# A nanobody against ribosomal protein uL24

A lysine stands out among the exposed hydrophobic side chains at this site on the target, bacterial large ribosomal subunit protein uL24. All structures and outcomes here come from predicting the complex and assessing its interface by computer, not from measurement.

Target sequence: MKIKTGDKVKVLSGREEVKGKVGKVIQVMHNKKSKKDYVVVEGVNMRKKHIRAGRGQAGQIVELPAPIHISNVMLIDPKTNKPTRVSYTQEGGEKKRIAKKSGEFLD

Starting nanobody: QLQLVESGGGLVQAGGSLRLSCTASGSSLFMGWFRQGPGKEREFVAHIRTYDGRTYYADSVKGRFTISRDNAKNTLYLQMNSLKSEDTAVYYCAAYPNIFGEDFVWGKGTRVTVSS

The predicted pose of the binder on its target:
């Protein structure tokens, strides 16, 4: 997976309220039906969710970050603090992510 | 599908303590406790946002109940102290799995009876 939990990402496209925002990935999701990958970014794409406790009353409203399609975000290189594409290298039999332009390890 | 299993309910005397557990089969952004007393609607007790640890409590349980989570075990806890007869209820674990088209998931509940 190109983007992992804990990565810092920038939202490249979407609604004005989310476009350009930066945050930490807290969840990576795969939709088995559509075969699409999404990320959940802390503090970004916040939606109100109603928790219905029962008939009529006593629910809760919470704000939770909603998923963003992975194609709409770009990883932020932790060293340069700039958006980067991801490439891979083999080291000791393990596939490791690197920032494509800087060559810095992302893991 | 996310599954929730509650445990720890039982009979306890007023003024006593009890600890409830809820083990989740996977991760979620939100977990919480709700309860339903005899003849009453299900009501909110406490919740926690798993990614930042922010907690929130119903006024009726503040200072007596503590919600916490063991992230490594995907387990939610409710420490209930200074129990009162009005705390008698079936306690339900709830979680938000953040799955497309799905709403909150509920456990089957664990019964707590507080005797005077």
């Amino acid at each position: 997976m190109k983007i992992k939990t804990g990565d810092k990402v920038k939202v490249l496209s979407g609604r004005e309220e989310v476009k350009g925002k930066v945050g930490k990935v807290i969840q990576v999701m795969h939709n088995k039906k559509s075969k699409k990958d999404y990320v959940v970014v802390e503090g970004v794409n916040m939606r109100k969710k109603h928790i219905r406790a029962g008939r009529g009353q006593a629910g809760q409203i919470v704000e939770l970050p909603a998923p963003i399609h992975i194609s709409n975000v770009m990883l932020i290189d932790p060293k340069t603090n700039k958006p980067t594409r991801v490439s891979y290298t083999q080291e000791g039999g393990e596939k490791k992510r690197i920032a494509k332009k800087s060559g810095e390890f992302l893991d | 599908q996310l599954q929730l299993v509650e445990s720890g309910g039982g009979l306890v005397q007023a003024g006593g303590s009890l600890r409830l557990s809820c083990t989740a089969s996977g991760s979620s952004l939100f977990m919480g406790w709700f309860r339903q007393g005899p003849g009453k609607e299900r009501e909110f007790v406490a919740h926690i946002r798993t990614y930042d640890g922010r907690t929130y409590y119903a006024d009726s349980v503040k200072g007596r109940f503590t919600i916490s989570r063991d992230n490594a075990k995907n387990t939610l806890y409710l420490q209930m102290n200074s129990l009162k007869s009005e705390d008698t209820a079936v306690y339900y674990c709830a979680a938000y799995p953040n799955i497309f088209g799905e709403d909150f998931v509920w456990g089957k509940g664990t019964r707590v009876t507080v005797s005077s």

Numbering runs sequentially along each chain rather than by an antibody scheme. Target residues are always labelled as such, and all others belong to the binder.

## The CDR3 loop and the hydrophobic strands

Trial 1 makes the swap Ile99→Leu, where isoleucine only grazes target Met29. The calculation shows no clear preference, so the start remains the running best. Leucine reaches target Ala66 and Pro67, apparently without net benefit.

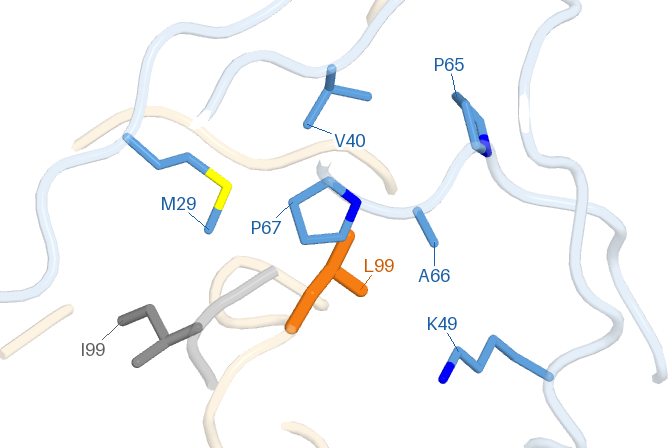
Ile99→Leu, with the old side chain gray, the new one orange, and target residues including Met29, Ala66 and Pro67 blue. Here and below, any dashes link polar atoms that lie close in one sampled model; the description keeps to bonds found in a majority of the models.

Trial 2 pairs Tyr51→Ile with Tyr96→Asp. Tyr51 rests on target Ile26, Glu42 and Pro65, while Tyr96 lies against target Leu64 and Lys49, hydrogen bonding to the latter. The pair is strongly disfavored by the calculation. No reliable pose emerges. Removing two rings probably costs too much packing, though neither swap is tested alone.

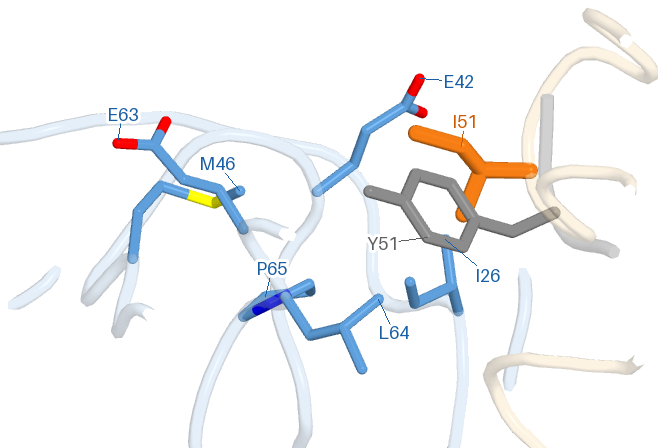
Tyr51→Ile, overlaid on the earlier pose, near target Ile26, Glu42 and Pro65.

Trial 3 combines Phe30→Leu and Ile99→Gln. Phe30 contacts target Ile51, Val62 and Leu64, and Ile99 skims target Met29. The modelled interface improves, making this the running best. Leu30 keeps target Ile51 and Val62, while Gln99 hydrogen bonds to the backbone of target Leu64 and Pro65, although Tyr96 loses its hydrogen bond. An amide plausibly suits this exposed backbone, but either swap could be responsible.

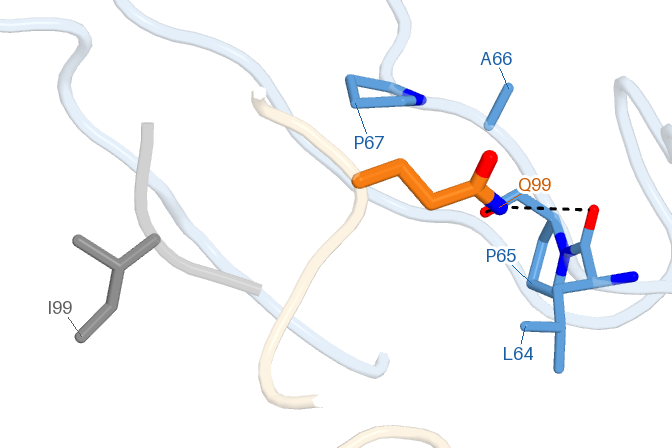
Ile99→Gln beside target Leu64, Pro65 and Ala66, with the old binder overlaid on the new pose.

## CDR1, CDR2 and their neighbors

Trial 4 tries Leu29→Lys and Asp52→Asn. Leu29 sits against target Gln27 and Leu64, and Asp52 just reaches target Glu42. Together they are predicted to be severely damaging. The variant cannot be placed with confidence; putting a charge against a hydrophobic surface is one possible cause.

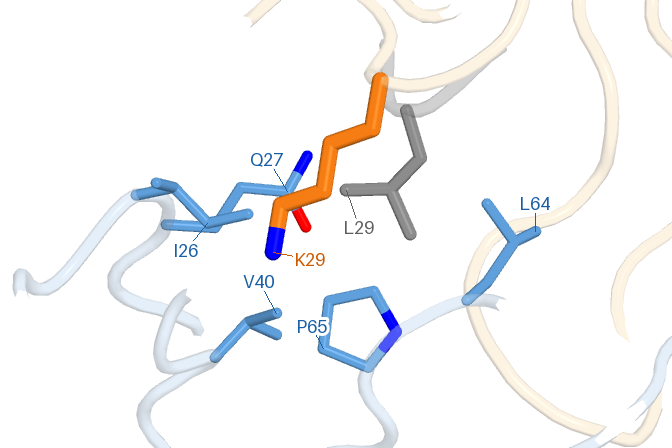
Leu29→Lys, overlaid on the earlier pose, near target Ile26, Gln27 and Leu64.

Trial 5 introduces Arg49→Glu and Pro97→Ala. Arg49 lies along target Leu64 and hydrogen bonds to the backbone of target Glu63, while the Pro97 backbone bonds to target Gln27. This variant underperforms in silico. Ala97 has no stable contact, and Glu49 only brushes target Glu63. Lost packing and repulsion between the glutamates may both contribute.

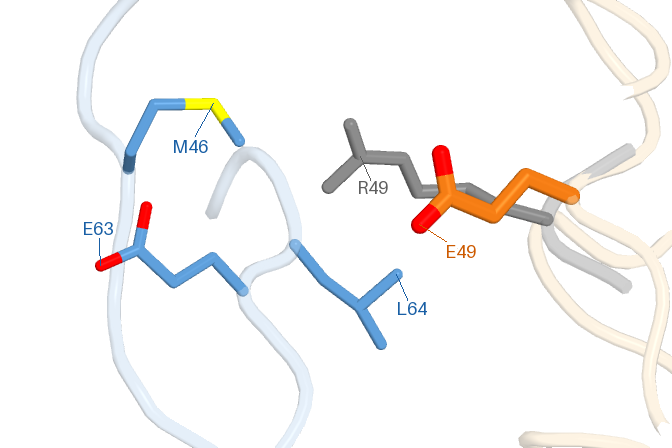
Arg49→Glu near target Met46, Glu63 and Leu64.

In trial 6, Ser28→Leu and Pro97→Gln alter two neighbors of target Gln27, one in glancing contact and the other bonded through its backbone. The modelled interface holds level, and neither swap is kept. Leu28 stays peripheral and Gln97 loses the bond, suggesting that this bond is dispensable.

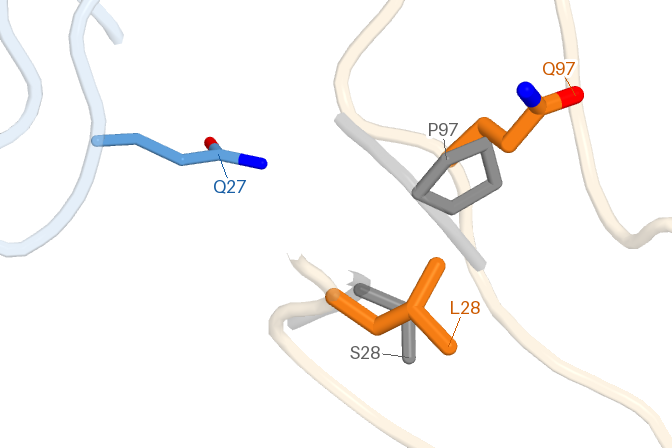
Pro97→Gln and Ser28→Leu around target Gln27.

Trial 7 applies Tyr51→Met and Tyr56→Phe. Tyr51 covers target Ile26, Glu42 and Pro65, and Tyr56 meets target Gln60 and Val62. The pair is predicted to be tolerated, without displacing the running best. Met51 touches target Glu42, Met46 and Pro65, and Phe56 retains target Val62. A long, flexible nonpolar side chain can apparently stand in for the ring at 51.

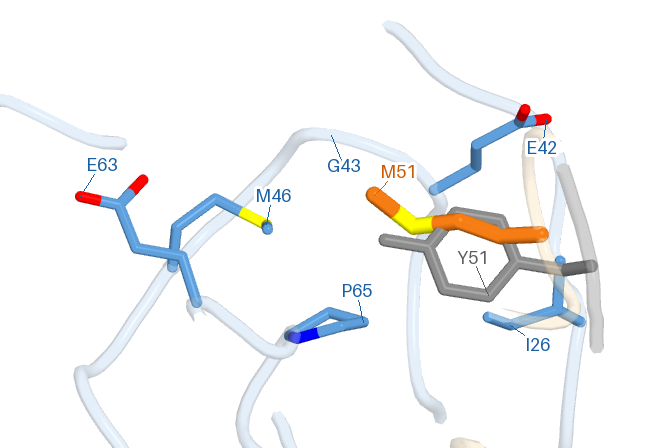
Tyr51→Met among target Ile26, Glu42, Met46 and Pro65.

Trial 8 makes Arg49→Ser and Gln99→Phe, replacing side chains that bond to the target backbone, the first at target Glu63 and the second at target Leu64 and Pro65. The result is a tie in silico, and the running best stands. Ser49 makes no lasting contact, but Phe99 spreads over target Arg47, Lys49 and Leu64 through Pro67. Its packing may offset the loss at 49.

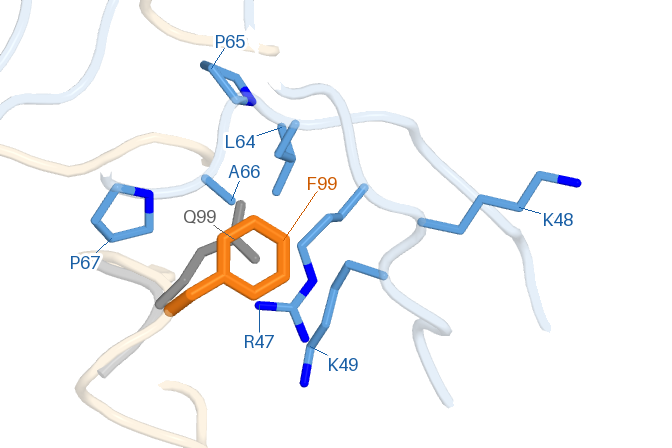
Gln99→Phe with target Arg47, Lys49, Leu64 and Pro67.

Trial 9 tests Arg49→Met and Tyr56→Asp. The arginine engages target Glu63 and Leu64, and the tyrosine target Gln60 and Val62. The calculation is indifferent, so neither is carried forward. Met49 still lies on target Leu64, and Asp56 hydrogen bonds to target Gln60. Nonpolar contact may therefore be the more useful part of what arginine offers.

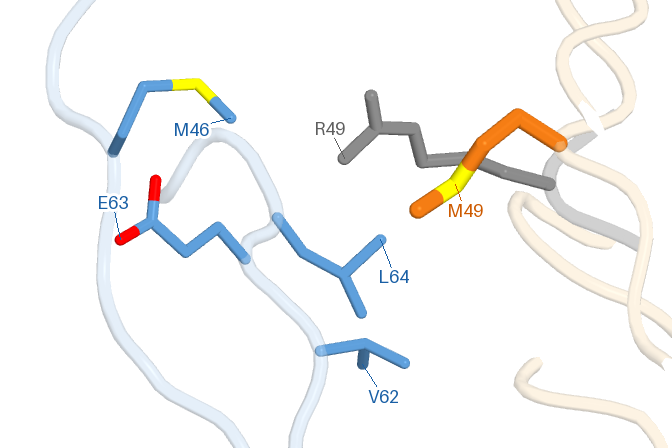
Arg49→Met near target Val62, Glu63 and Leu64.

## The rim of the interface

Trial 10, Asp103→Glu, changes a residue with no consistent target contact. The swap is predicted to be neutral and is not kept. Glutamate finds no partner either, which probably explains the result.

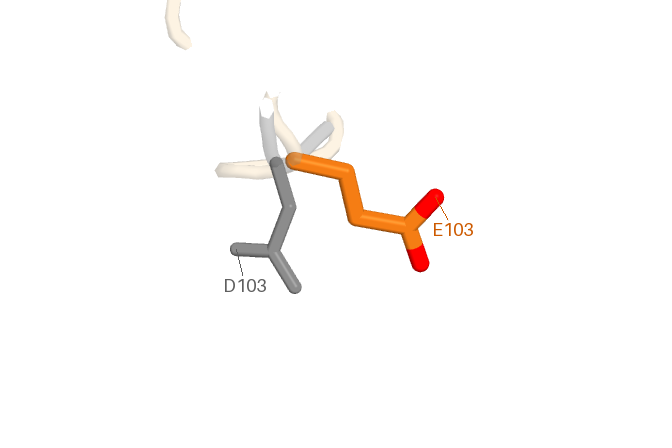
Asp103→Glu, with no target residue near enough to draw.

Trial 11 is Asp52→Pro, at the fringe of target Glu42. The modelled interface deteriorates. Proline makes no stable contact, and nearby His47, Tyr51 and Tyr56 each lose some packing. Its rigid ring and missing backbone NH may distort CDR2, outweighing any benefit of removing an acid near another acid.

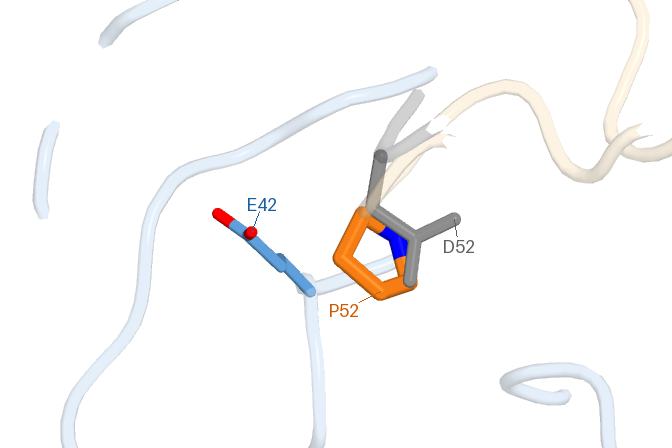
Asp52→Pro beside target Glu42.

## The basic patch and target Leu64

Trial 12 makes Gly101→Ser, where glycine has no regular target partner. The swap is favored by the calculation and joins the running best. Serine itself only grazes target Lys49. However, Tyr96 regains its bond to that lysine and meets target Ile51, which Leu30, Phe34 and His47 release, while Phe104 reaches target Gln60. The benefit may be indirect, with a less flexible CDR3 settling differently.

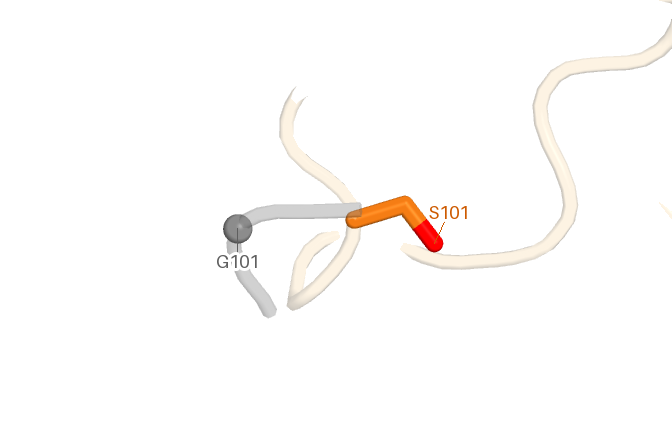
Gly101→Ser, with the old binder overlaid on the new pose and no target residue near enough to draw.

Trial 13 combines Arg49→Tyr and Glu102→Asp. Arg49 contacts target Leu64 and the backbone of target Glu63, while Glu102 lightly touches target Ile51 and Arg52. The variant outperforms the running best in silico and replaces it. Tyr49 rests on target Leu64, and Asp102 forms a salt bridge with target Lys49 and a backbone-to-backbone hydrogen bond with target Arg52. Either the ring's packing or the new polar contacts could explain the gain.

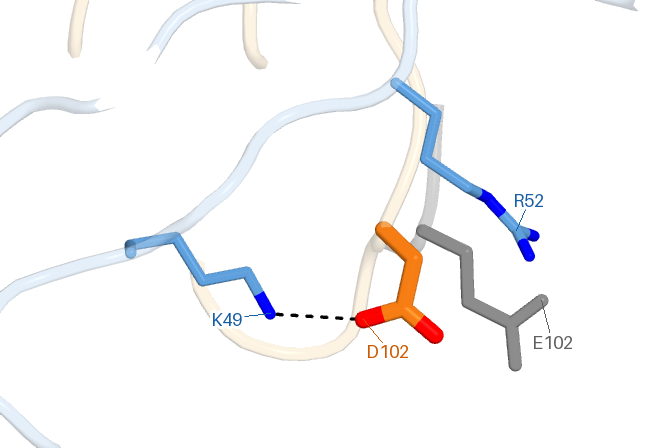
Glu102→Asp with target Lys49 and Arg52.

Trial 14 introduces Pro97→Lys and Ser101→Tyr, at residues whose backbones now bond to target Gln27 and Lys49, respectively. The pair is disfavored by the calculation. Both bonds disappear, Lys97 finds no steady partner, and Tyr101 only skims target Lys33. The larger side chains may shift CDR3, though their effects cannot be separated.

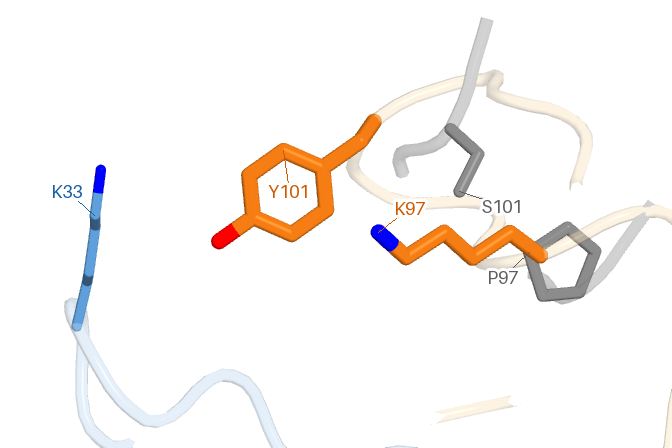
Ser101→Tyr and Pro97→Lys with target Lys33, the old binder overlaid on the new pose.

Trial 15, Tyr49→Arg, returns arginine to the place where the ring covers target Leu64. The reversal underperforms in silico. Arginine touches that leucine and recovers its bond to the backbone of target Glu63, but Tyr51 leaves target Leu64 and Gln99 loses a backbone bond to target Gln27. This single swap isolates an advantage for tyrosine, perhaps because a ring fits the nonpolar surface better.

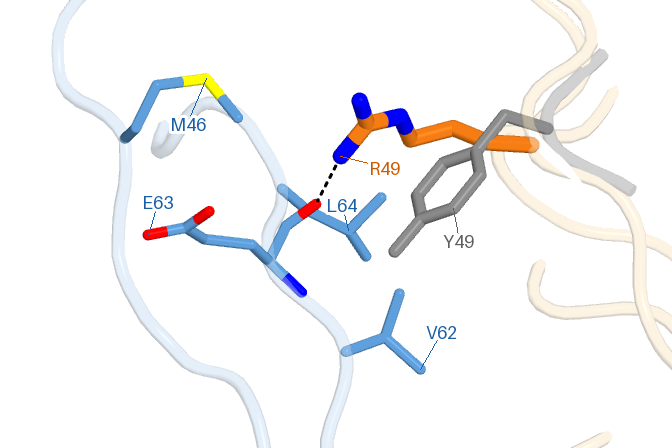
Tyr49→Arg near target Val62, Glu63 and Leu64.

Trial 16 pairs Asp102→Gln with Asp103→Leu. In the running best, these aspartates form salt bridges with target Lys49 and Arg52, respectively. The swaps are predicted to be tolerated, with no gain, and are not kept. Both bridges vanish, but Gln102 retains the backbone bond to target Arg52, and Leu103 lies against that arginine. Backbone pairing and packing seem to matter more here than charge.

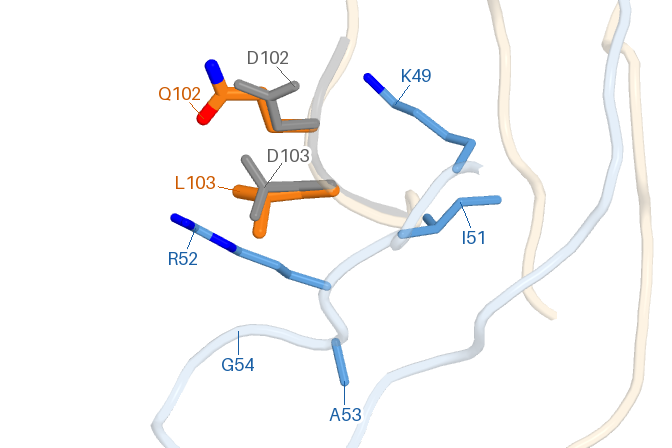
Asp102→Gln and Asp103→Leu beside target Lys49, Arg52 and Ala53.

Trial 17 makes Tyr49→Asn, replacing the ring on target Leu64 with a small amide. The modelled interface deteriorates sharply. Asn49 holds no stable contact, Gln99 loses its bond to target Gln27, and Phe104 leaves target Ala53. Asparagine is probably too short and polar to cover the leucine and, unlike serine in trial 8, has no Phe99 that might compensate.

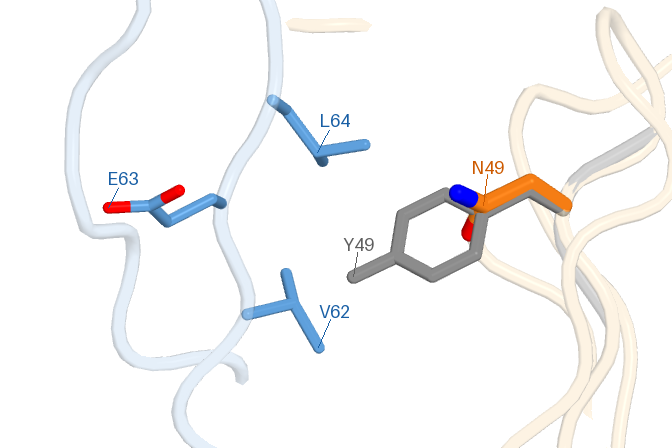
Tyr49→Asn near target Val62, Glu63 and Leu64.

## The whole interface

The overall best is the design from trial 13, carrying Phe30→Leu, Arg49→Tyr, Ile99→Gln, Gly101→Ser and Glu102→Asp. It far outperforms the start in silico, and its interface is predicted with confidence.

Final nanobody: QLQLVESGGGLVQAGGSLRLSCTASGSSLLMGWFRQGPGKEREFVAHIYTYDGRTYYADSVKGRFTISRDNAKNTLYLQMNSLKSEDTAVYYCAAYPNQFSDDFVWGKGTRVTVSS

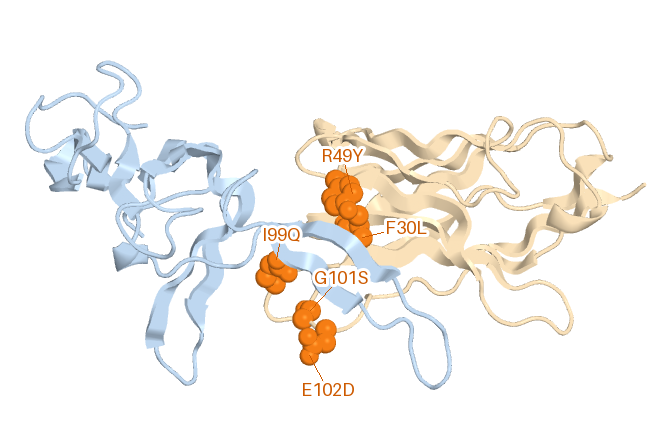
The final complex, with the target pale blue, the binder pale orange, and side chains that differ from the start as orange spheres.

The predictions favor large, mostly aromatic side chains over the target's hydrophobic strands. Tyr49, Tyr51 and Tyr96 surround target Leu64, with tyrosine preferred at 49 and methionine apparently acceptable at 51. Phe100 covers target Met29 and Tyr38, and Phe104 covers target Ile51 and Ala53, though neither phenylalanine is varied.

Along CDR3, the favored design relies on hydrogen bonds involving backbone. Gln99 engages target Gln27 and Pro65, Ser101 (preferred to glycine) engages target Lys49, and positions 102 and 104 pair with target Arg52. The salt bridges from 102 and 103 appear optional.

The calculations argue against proline at 52 and against a short polar residue at 49 without compensating packing. Less certainly, because the evidence comes from paired swaps, they also disfavor a bulky residue at 101 and new charges beside the hydrophobic patch, such as lysine at 29 or an acid at 49 or 96.